Antibody Fv variants against a bacterial DUF721 domain-containing protein

Target, a bacterial DUF721 domain-containing protein: MTRKREPLKKPVHIADVLKNALTAYRAEGDTELMKVWSLWKGVVGHGIAENTRASAFKGNLLIVHVSSSAWIHHLHFLKQELISKLNDALGKDLVGDIKFKIGPL

Starting Fv, with heavy (HC) and light (LC) chains each numbered sequentially: VH: QVQLVQSGAEVKKPGASVKVSCKASGYTSFPDIIHWVRQAPGQGLEWMGYIAMEIDVTKYHQNFKDRVTMTRDTSISTAYMELSRLRSDDTAVYYCARDGVKDYTGGFMAYWGQGTTVTVSS VL: DIVMSQSPSSLSASVGDRVTITCKSSQSLYDSEYSRNSLAWYQQKPGKSPKLLIYWASSLESGVPDRFSGSGSGTDFTLTISSLQPEDFATYYCQQTYSGITFGQGTKLEIK

A model of the two together, with the target as the first chain:
């Protein structure tokens, strides 16, 4: 994902212009979701990570898909602690709430 | 199937600390949430807090947060509760408990340890 | 904390009787996220650890006899034993997990 950036020493390529336009057009939630994705396994641990997937942001609401209703109940119990730990890893109060739903992982 | 085995009885003096262990066996597919609940002689159940073992987060009841520390060693499936600056009214049976694997919330305590008696006397 | 008040504090009954224990919370335990009430009932016999009987206010824990049932919603909850047996001598606790965890003070059931 991360790429090494050199000082610009060559002409601006048309692909770079299109990339910048697409990035500007995307909702801010998509960018923040990619940050959550990179941190998720470290925050929640292996067992939880295998049964969950951060799916979307709606404002500061993080939607997390889970594999079963038993996971919803278990993770909902821990919700406040998960929000706190995730925001600490993100370095800012980005996640205001989490909604757990059964869905594709 | 799931069993929680606690460390043995302790006799302590006021001002000391006690550390009770709780070893889980028969692991479930869900991350462990280990609660600590105490019961003074002839009294009801008092929730002290929990540790979510896999993510290593704790939540303490306000009455204990200045004196309790809950830790874990996941390599041996063991949770610990340490209570410091003991007073005579800390004399109680201390239980560890955890949630089940069914359609539970993490707060319903399906499995209980046998209890650890802690006596605090001058 | 959500205060949990049980009634009665103690009672005596005969084998075969229908027994009702009530539990009242200081605020609603209905969690709209689960569409369920965050309440459990436990049995504790002298010298033993508590045993979960009922979860989600009305769901019977595995291995618990069907003479035990739970009912109620919001702030008012009931544990019923439909036909009391000698082994039901115990103290019974309600417990909320809607916000933090709080136990009721207990109801001691004595069998005549």
């Amino acid at each position: 994902m991360t790429r090494k950036r050199e000082p610009l020493k060559k002409p601006v390529h048309i692909a770079d212009v299109l990339k910048n336009a697409l990035t500007a057009y995307r909702a801010e939630g998509d960018t923040e979701l990619m940050k959550v994705w990179s941190l998720w396994k470290g925050v929640v641990g292996h067992g939880i990570a295998e049964n969950t997937r951060a799916s979307a942001f709606k404002g500061n609401l993080l939607i997390v898909h889970v594999s079963s209703s038993a996971w919803i109940h278990h993770l909902h119990f821990l919700k406040q602690e998960l929000i706190s730990k995730l925001n600490d890893a993100l370095g800012k109060d980005l996640v205001g709430d989490i909604k757990f739903k059964i869905g594709p992982l | 199937q799931v069993q929680l085995v606690q460390s043995g009885a302790e006799v302590k003096k006021p001002g000391a600390s006690v550390k009770v262990s709780c070893k889980a066996s028969g692991y479930t597919s869900f991350p462990d949430i280990i609660h600590w609940v105490r019961q003074a002689p002839g009294q009801g159940l008092e929730w002290m807090g929990y540790i979510a073992m896999e993510i290593d987060v704790t939540k303490y009841h306000q009455n204990f947060k200045d004196r309790v520390t809950m830790t874990r060693d996941t390599s041996i499936s063991t949770a610990y509760m340490e209570l410091s600056r003991l007073r005579s009214d800390d004399t109680a049976v201390y239980y560890c408990a955890r949630d089940g694997v069914k359609d539970y919330t993490g707060g319903f305590m399906a499995y209980w340890g046998q209890g650890t008696t802690v006596t605090v006397s001058s | 904390d959500i205060v949990m008040s049980q009634s009665p504090s103690s009672l005596s009954a005969s084998v075969g009787d229908r027994v009702t224990i009530t539990c009242k919370s200081s605020q609603s335990l209905y969690d709209s996220e689960y569409s369920r009430n965050s309440l459990a009932w436990y049995q504790q016999k002298p010298g033993k650890s508590p045993k979960l009987l009922i979860y989600w206010a009305s769901s019977l824990e595995s291995g618990v006899p069907d003479r035990f049932s739970g009912s109620g919603s919001g702030t008012d909850f009931t544990l019923t034993i439909s036909s009391l047996q000698p082994e039901d001598f115990a103290t019974y606790y309600c417990q909320q997990t809607y916000s933090g965890i709080t136990f009721g003070q207990g109801t001691k059931l004595e069998i005549k």

Every effect reported here rests on how a structure prediction model scores the interface, so structures and outcomes alike are computed, not measured.

Trial 1. HC K59V replaces a CDR-H2 lysine that lies against target E81. The variant scores far below the starting design, which remains the current lead. The model cannot place it on the target with confidence, so there are no new contacts to read. A short, branched valine probably lacks the reach and charge that suit lysine to an acidic neighbor.

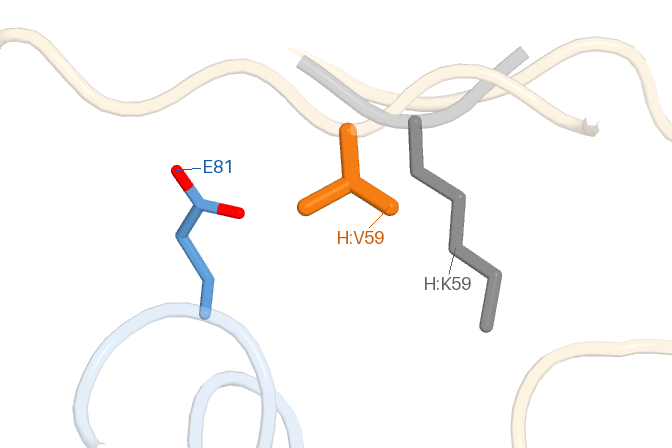
HC K59V beside target E81, with the old side chain in gray, the new one in orange and the target in blue. Dashes in these pictures mark polar contacts in a single prediction; the text goes by what most predictions agree on, which may be fewer bonds.

Trial 2. HC G107M adds a long side chain to a CDR-H3 glycine that only grazes target F77. The change is predicted to be highly damaging and is dropped. Again no reliable complex emerges. Methionine may not fit here, or the loop may need a backbone shape that glycine adopts most easily.

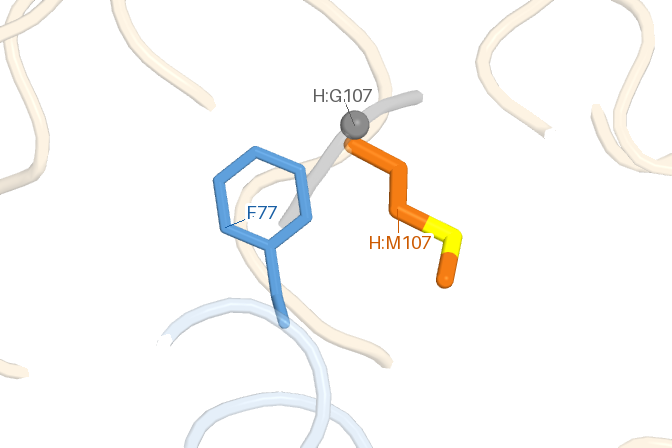
HC G107M with target F77.

Trial 3. LC Y34F removes the hydroxyl from a CDR-L1 tyrosine that rests on target H73 and H76 and hydrogen-bonds to the H73 backbone. This variant is predicted to bind better and becomes the current lead. Phenylalanine keeps both histidine contacts and also meets target I72. The ring appears to be the useful part, while the hydroxyl may cost more to strip of water than its hydrogen bond repays.

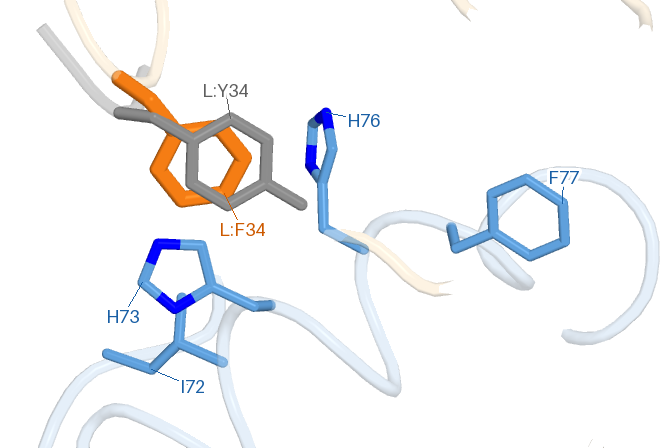
LC Y34F with target I72, H73, H76 and F77.

Trial 4. HC F30L puts leucine in place of a CDR-H1 ring that touches target A70 and W71 in the current lead. The two designs score about level, and the change is not kept. Leucine covers the same residues plus target H74. Elsewhere, the HC G100 backbone hydrogen-bonds to target H74 and HC D103 to target S69, while HC I33 loses its H74 contact. These shifts may offset one another, and an aromatic ring seems unnecessary here.

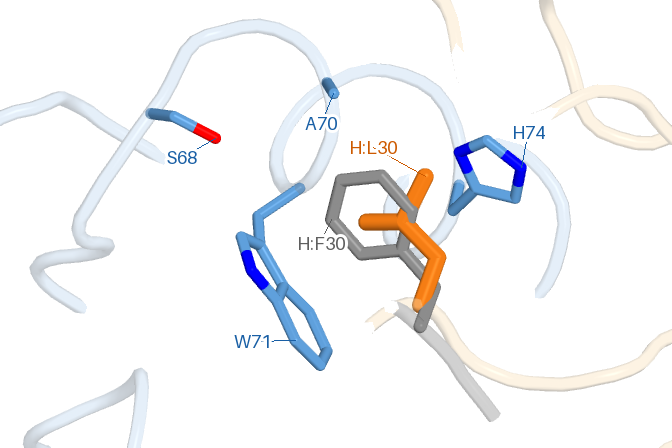
HC F30L with target S68, A70, W71 and H74.

Trial 5. HC D99N turns a CDR-H3 aspartate, hydrogen-bonded to target H74, into its neutral amide. The change is computed to be favorable and joins LC Y34F in the current lead. Asparagine makes only marginal contact with H74, and HC I55 loses touch with target L82, so the contacts do not explain the gain. One possibility is that a neutral group is easier to bury here than a charge.

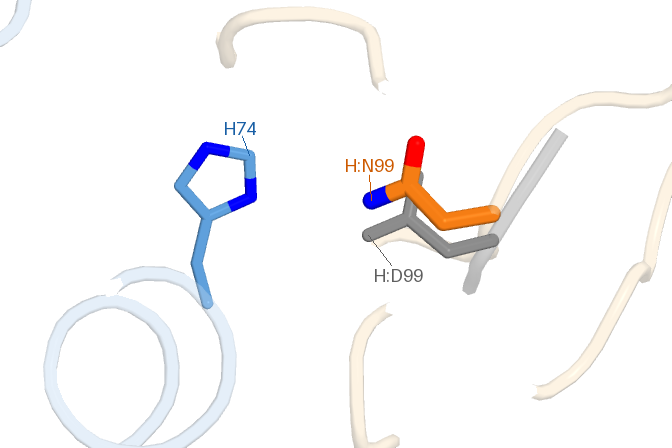
HC D99N with target H74.

Trial 6. HC K59N changes the CDR-H2 lysine, which now forms a salt bridge with target E81. The result scores below the current lead and is set aside. Asparagine scarcely reaches E81, and HC V57 loses target K85, although HC I55 regains target L82. As with valine, a shorter, uncharged side chain seems a poorer match for this spot.

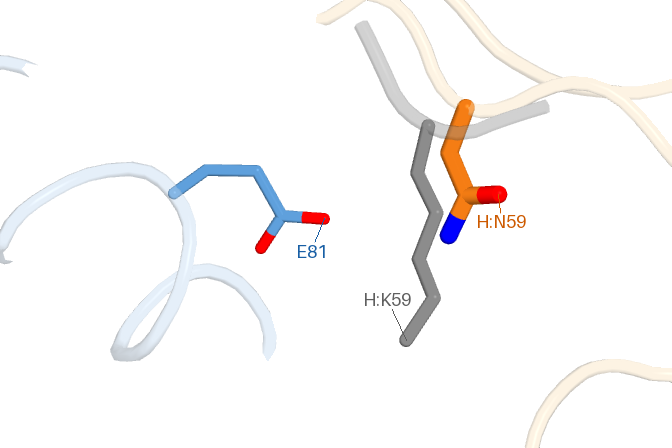
HC K59N with target E81.

Trial 7. HC G107I places a branched hydrophobic residue at the glycine on the fringe of target F77. Predicted binding is far worse, and the current lead stands. Isoleucine does settle against F77, but HC K59 loses contact with target E81. Taken with the methionine result, this suggests that bulk here disturbs the loop or the seating of the Fv, at a cost the added contact cannot cover.

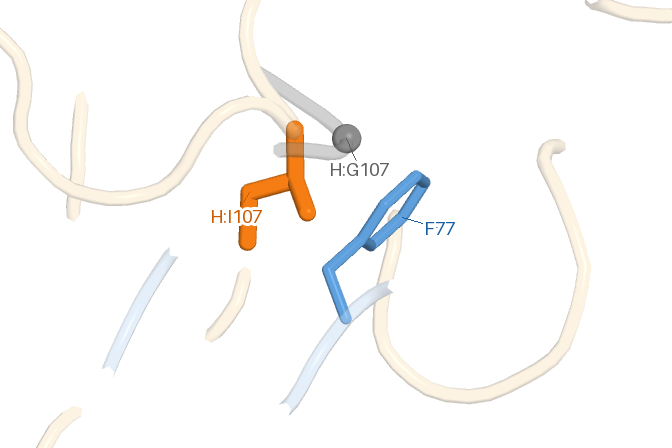
HC G107I with target F77.

Trial 8. HC I55Y alters a CDR-H2 residue whose side chain sits among target V44, I48 and L78 and whose backbone hydrogen-bonds to target K85. The change is computed to be strongly unfavorable and is discarded. Tyrosine keeps those hydrophobic neighbors and adds target L82, but the bond to K85 disappears. HC D103 also gains contact with target H73, and LC D31 bonds to target H76. The large ring probably displaces CDR-H2 from a site better shaped for isoleucine.

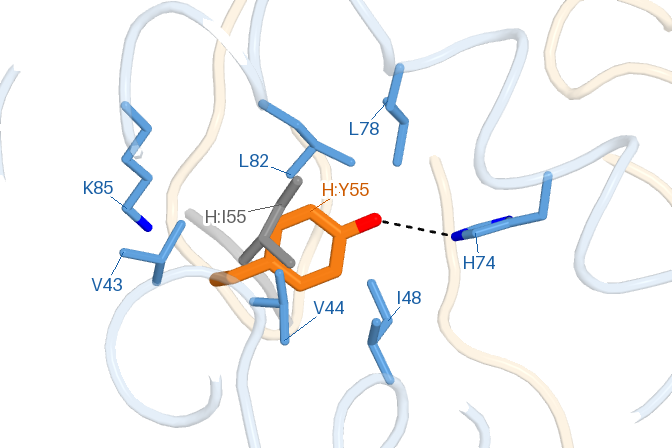
HC I55Y with target residues including V44, I48, L78, L82 and K85.

Trial 9. HC G106R introduces a long, positive side chain at a CDR-H3 glycine that lightly brushes target H73 and F77. The variant scores below the current lead and is not carried forward. Arginine hydrogen-bonds to target H74 and lies against both H74 and F77. Those contacts alone do not account for the decline, which may reflect a partly buried charge or lost backbone freedom.

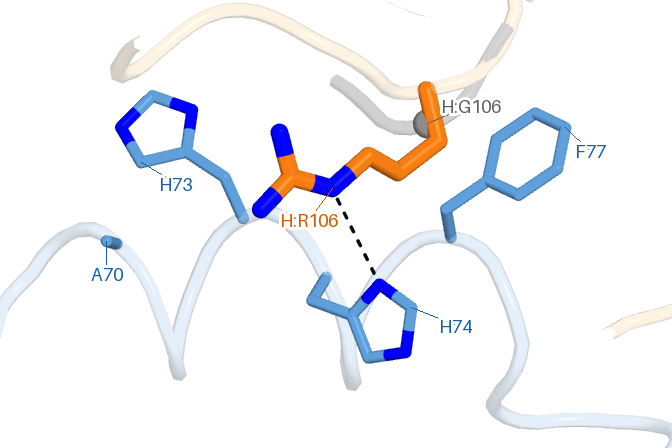
HC G106R with target A70, H73, H74 and F77.

Trial 10. HC G106P puts proline at the same glycine, near target H73 and F77. It is predicted to be damaging, so glycine stays. Proline touches target H74 and F77, and HC P31 gains H74, but HC H35 loses F77 and HC K59 loses target E81. Since two very different replacements both fall short, glycine's small size or flexibility is likely what matters.

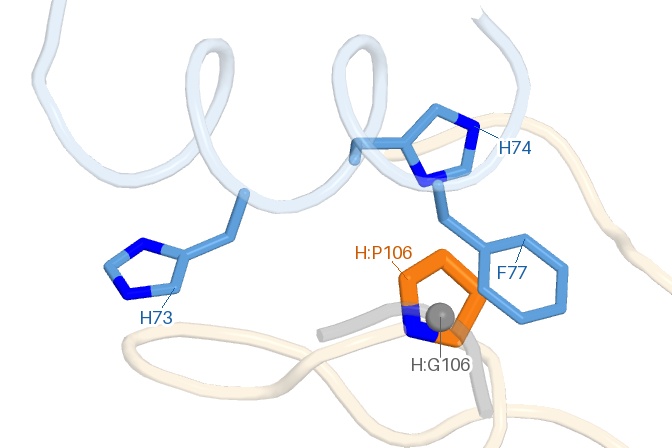
HC G106P with target H73, H74 and F77.

Trial 11. LC F34Y returns the hydroxyl to the CDR-L1 ring lying across target I72, H73 and H76. This variant is predicted to bind worse, and the current lead keeps phenylalanine. Tyrosine retains all those contacts and adds a hydrogen bond to H76. In agreement with trial 3, the patch seems to prefer a plain nonpolar ring even when a hydroxyl can find a partner.

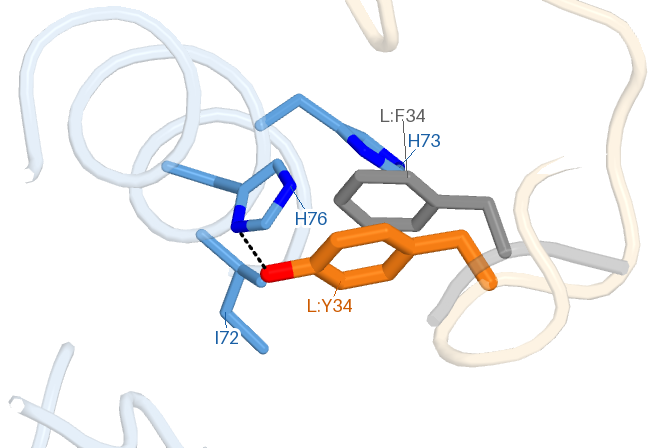
LC F34Y with target I72, H73 and H76.

Trial 12. LC T97V exchanges a hydroxyl for a methyl on a CDR-L3 residue in faint contact with target F77. The change is predicted to be tolerated, with no clear gain, and is not adopted. Valine makes no consistent contact with the target. The position is probably too peripheral for a swap of similar size to matter.

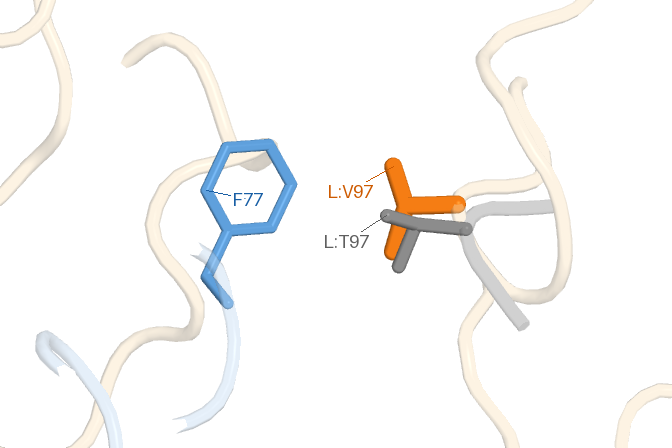
LC T97V with target F77.

Trial 13. HC Y50V replaces a CDR-H2 tyrosine that presses on target F77 and L78 and hydrogen-bonds to target E81. It scores far below the current lead, which is retained. The model finds no dependable binding arrangement. Valine can supply neither the broad ring nor the hydroxyl, and this trial cannot tell which loss matters more.

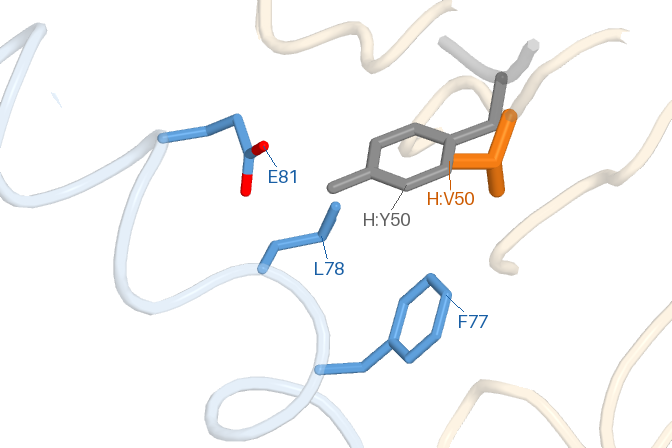
HC Y50V with target F77, L78 and E81.

Trial 14. HC E54H changes a CDR-H2 glutamate that touches target G45 and I48 and hydrogen-bonds to the backbone of target H46 and G47. The change is computed to be unfavorable and is dropped. Histidine makes neither bond and only skims target V44. The backbone bond to target K85 passes from HC I55 to HC D56, while HC P31 reaches target H74 and LC D31 bonds to target H76. Glutamate probably caps exposed backbone NH groups at the start of a target helix, a role that suits a carboxylate better than histidine.

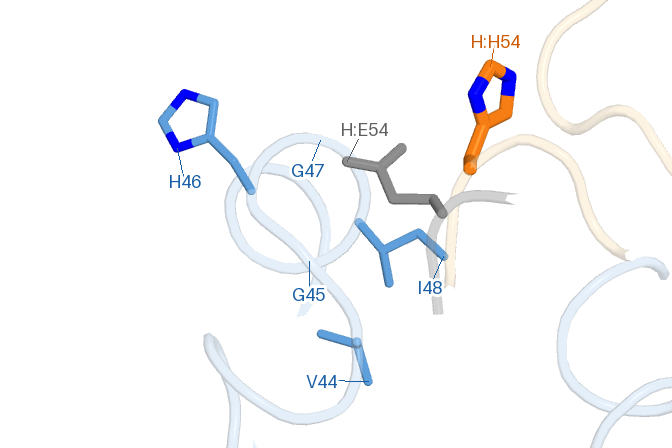
HC E54H with target V44, G45, H46, G47 and I48.

Trial 15. HC F30L is made in a design that now carries HC D99N, where the phenylalanine contacts target A70, W71 and H74. The change is predicted to be advantageous and enters the current lead. Leucine holds the same contacts. HC P31 gains target H74, and HC D103 hydrogen-bonds to target S69 and the A70 backbone, while HC K59 loses its salt bridge to target E81. The smaller side chain may let neighboring loops settle closer. HC D99N is the only sequence difference from trial 4, which suggests that the benefit depends on it.

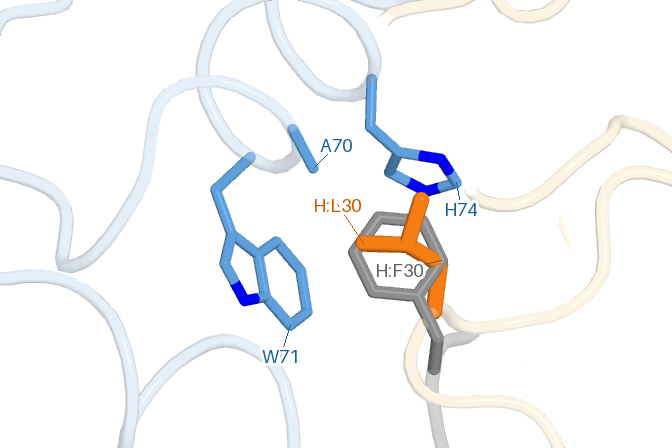
HC F30L with target A70, W71 and H74.

Trial 16. HC I33V trims one carbon from a CDR-H1 isoleucine that spans target H74, F77 and L78. The variant scores below the current lead and is not kept. Valine reaches only L78, so the extra length of isoleucine appears necessary to cover this face of the helix.

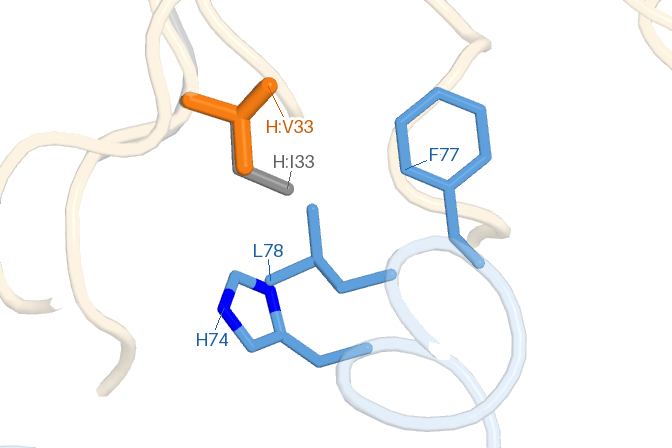
HC I33V with target H74, F77 and L78.

The best design overall comes from trial 15 and carries HC F30L + HC D99N + LC Y34F. It is predicted to bind far better than the start, and its interface is modelled with confidence.

Final sequence: VH: QVQLVQSGAEVKKPGASVKVSCKASGYTSLPDIIHWVRQAPGQGLEWMGYIAMEIDVTKYHQNFKDRVTMTRDTSISTAYMELSRLRSDDTAVYYCARNGVKDYTGGFMAYWGQGTTVTVSS VL: DIVMSQSPSSLSASVGDRVTITCKSSQSLYDSEFSRNSLAWYQQKPGKSPKLLIYWASSLESGVPDRFSGSGSGTDFTLTISSLQPEDFATYYCQQTYSGITFGQGTKLEIK

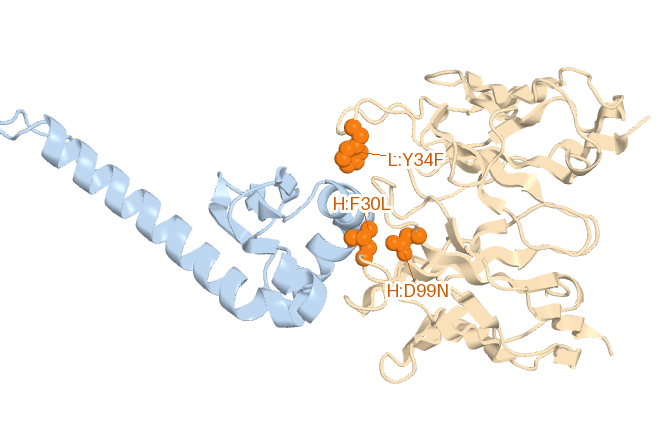
The whole final complex, with the target in pale blue, the Fv in pale orange and the side chains of HC F30L + HC D99N + LC Y34F as orange spheres.

Against this target, the predictions favor closely fitted nonpolar side chains along the helical surface from A70 to L78. Isoleucine at HC 33 and tyrosine at HC 50 cover target F77 and L78, with the tyrosine also bonding to target E81. Phenylalanine at LC 34 suits target I72, H73 and H76. Neutral asparagine is preferred to aspartate at HC 99, and in its presence leucine at HC 30 is favored against target A70, W71 and H74.

Around that core, the predictions favor glutamate at HC 54 for the backbone of target H46 and G47, and isoleucine at HC 55 beside target V44 and I48. Lysine is the best of the residues tried at HC 59, although its salt bridge is absent from the final model. That model also has HC D103 bonding to target S69 and A70, and LC E33 pairing with target K99, but no trial varies either.

The changes to avoid are replacing the glycines at HC 106 and 107, shortening HC 33, 50 or 59, removing the carboxylate at HC 54, putting a bulky ring at HC 55 and adding a hydroxyl at LC 34. Several of these create new contacts or hydrogen bonds and are still predicted to bind worse, so an added contact counts for little unless the side chain also suits its surroundings.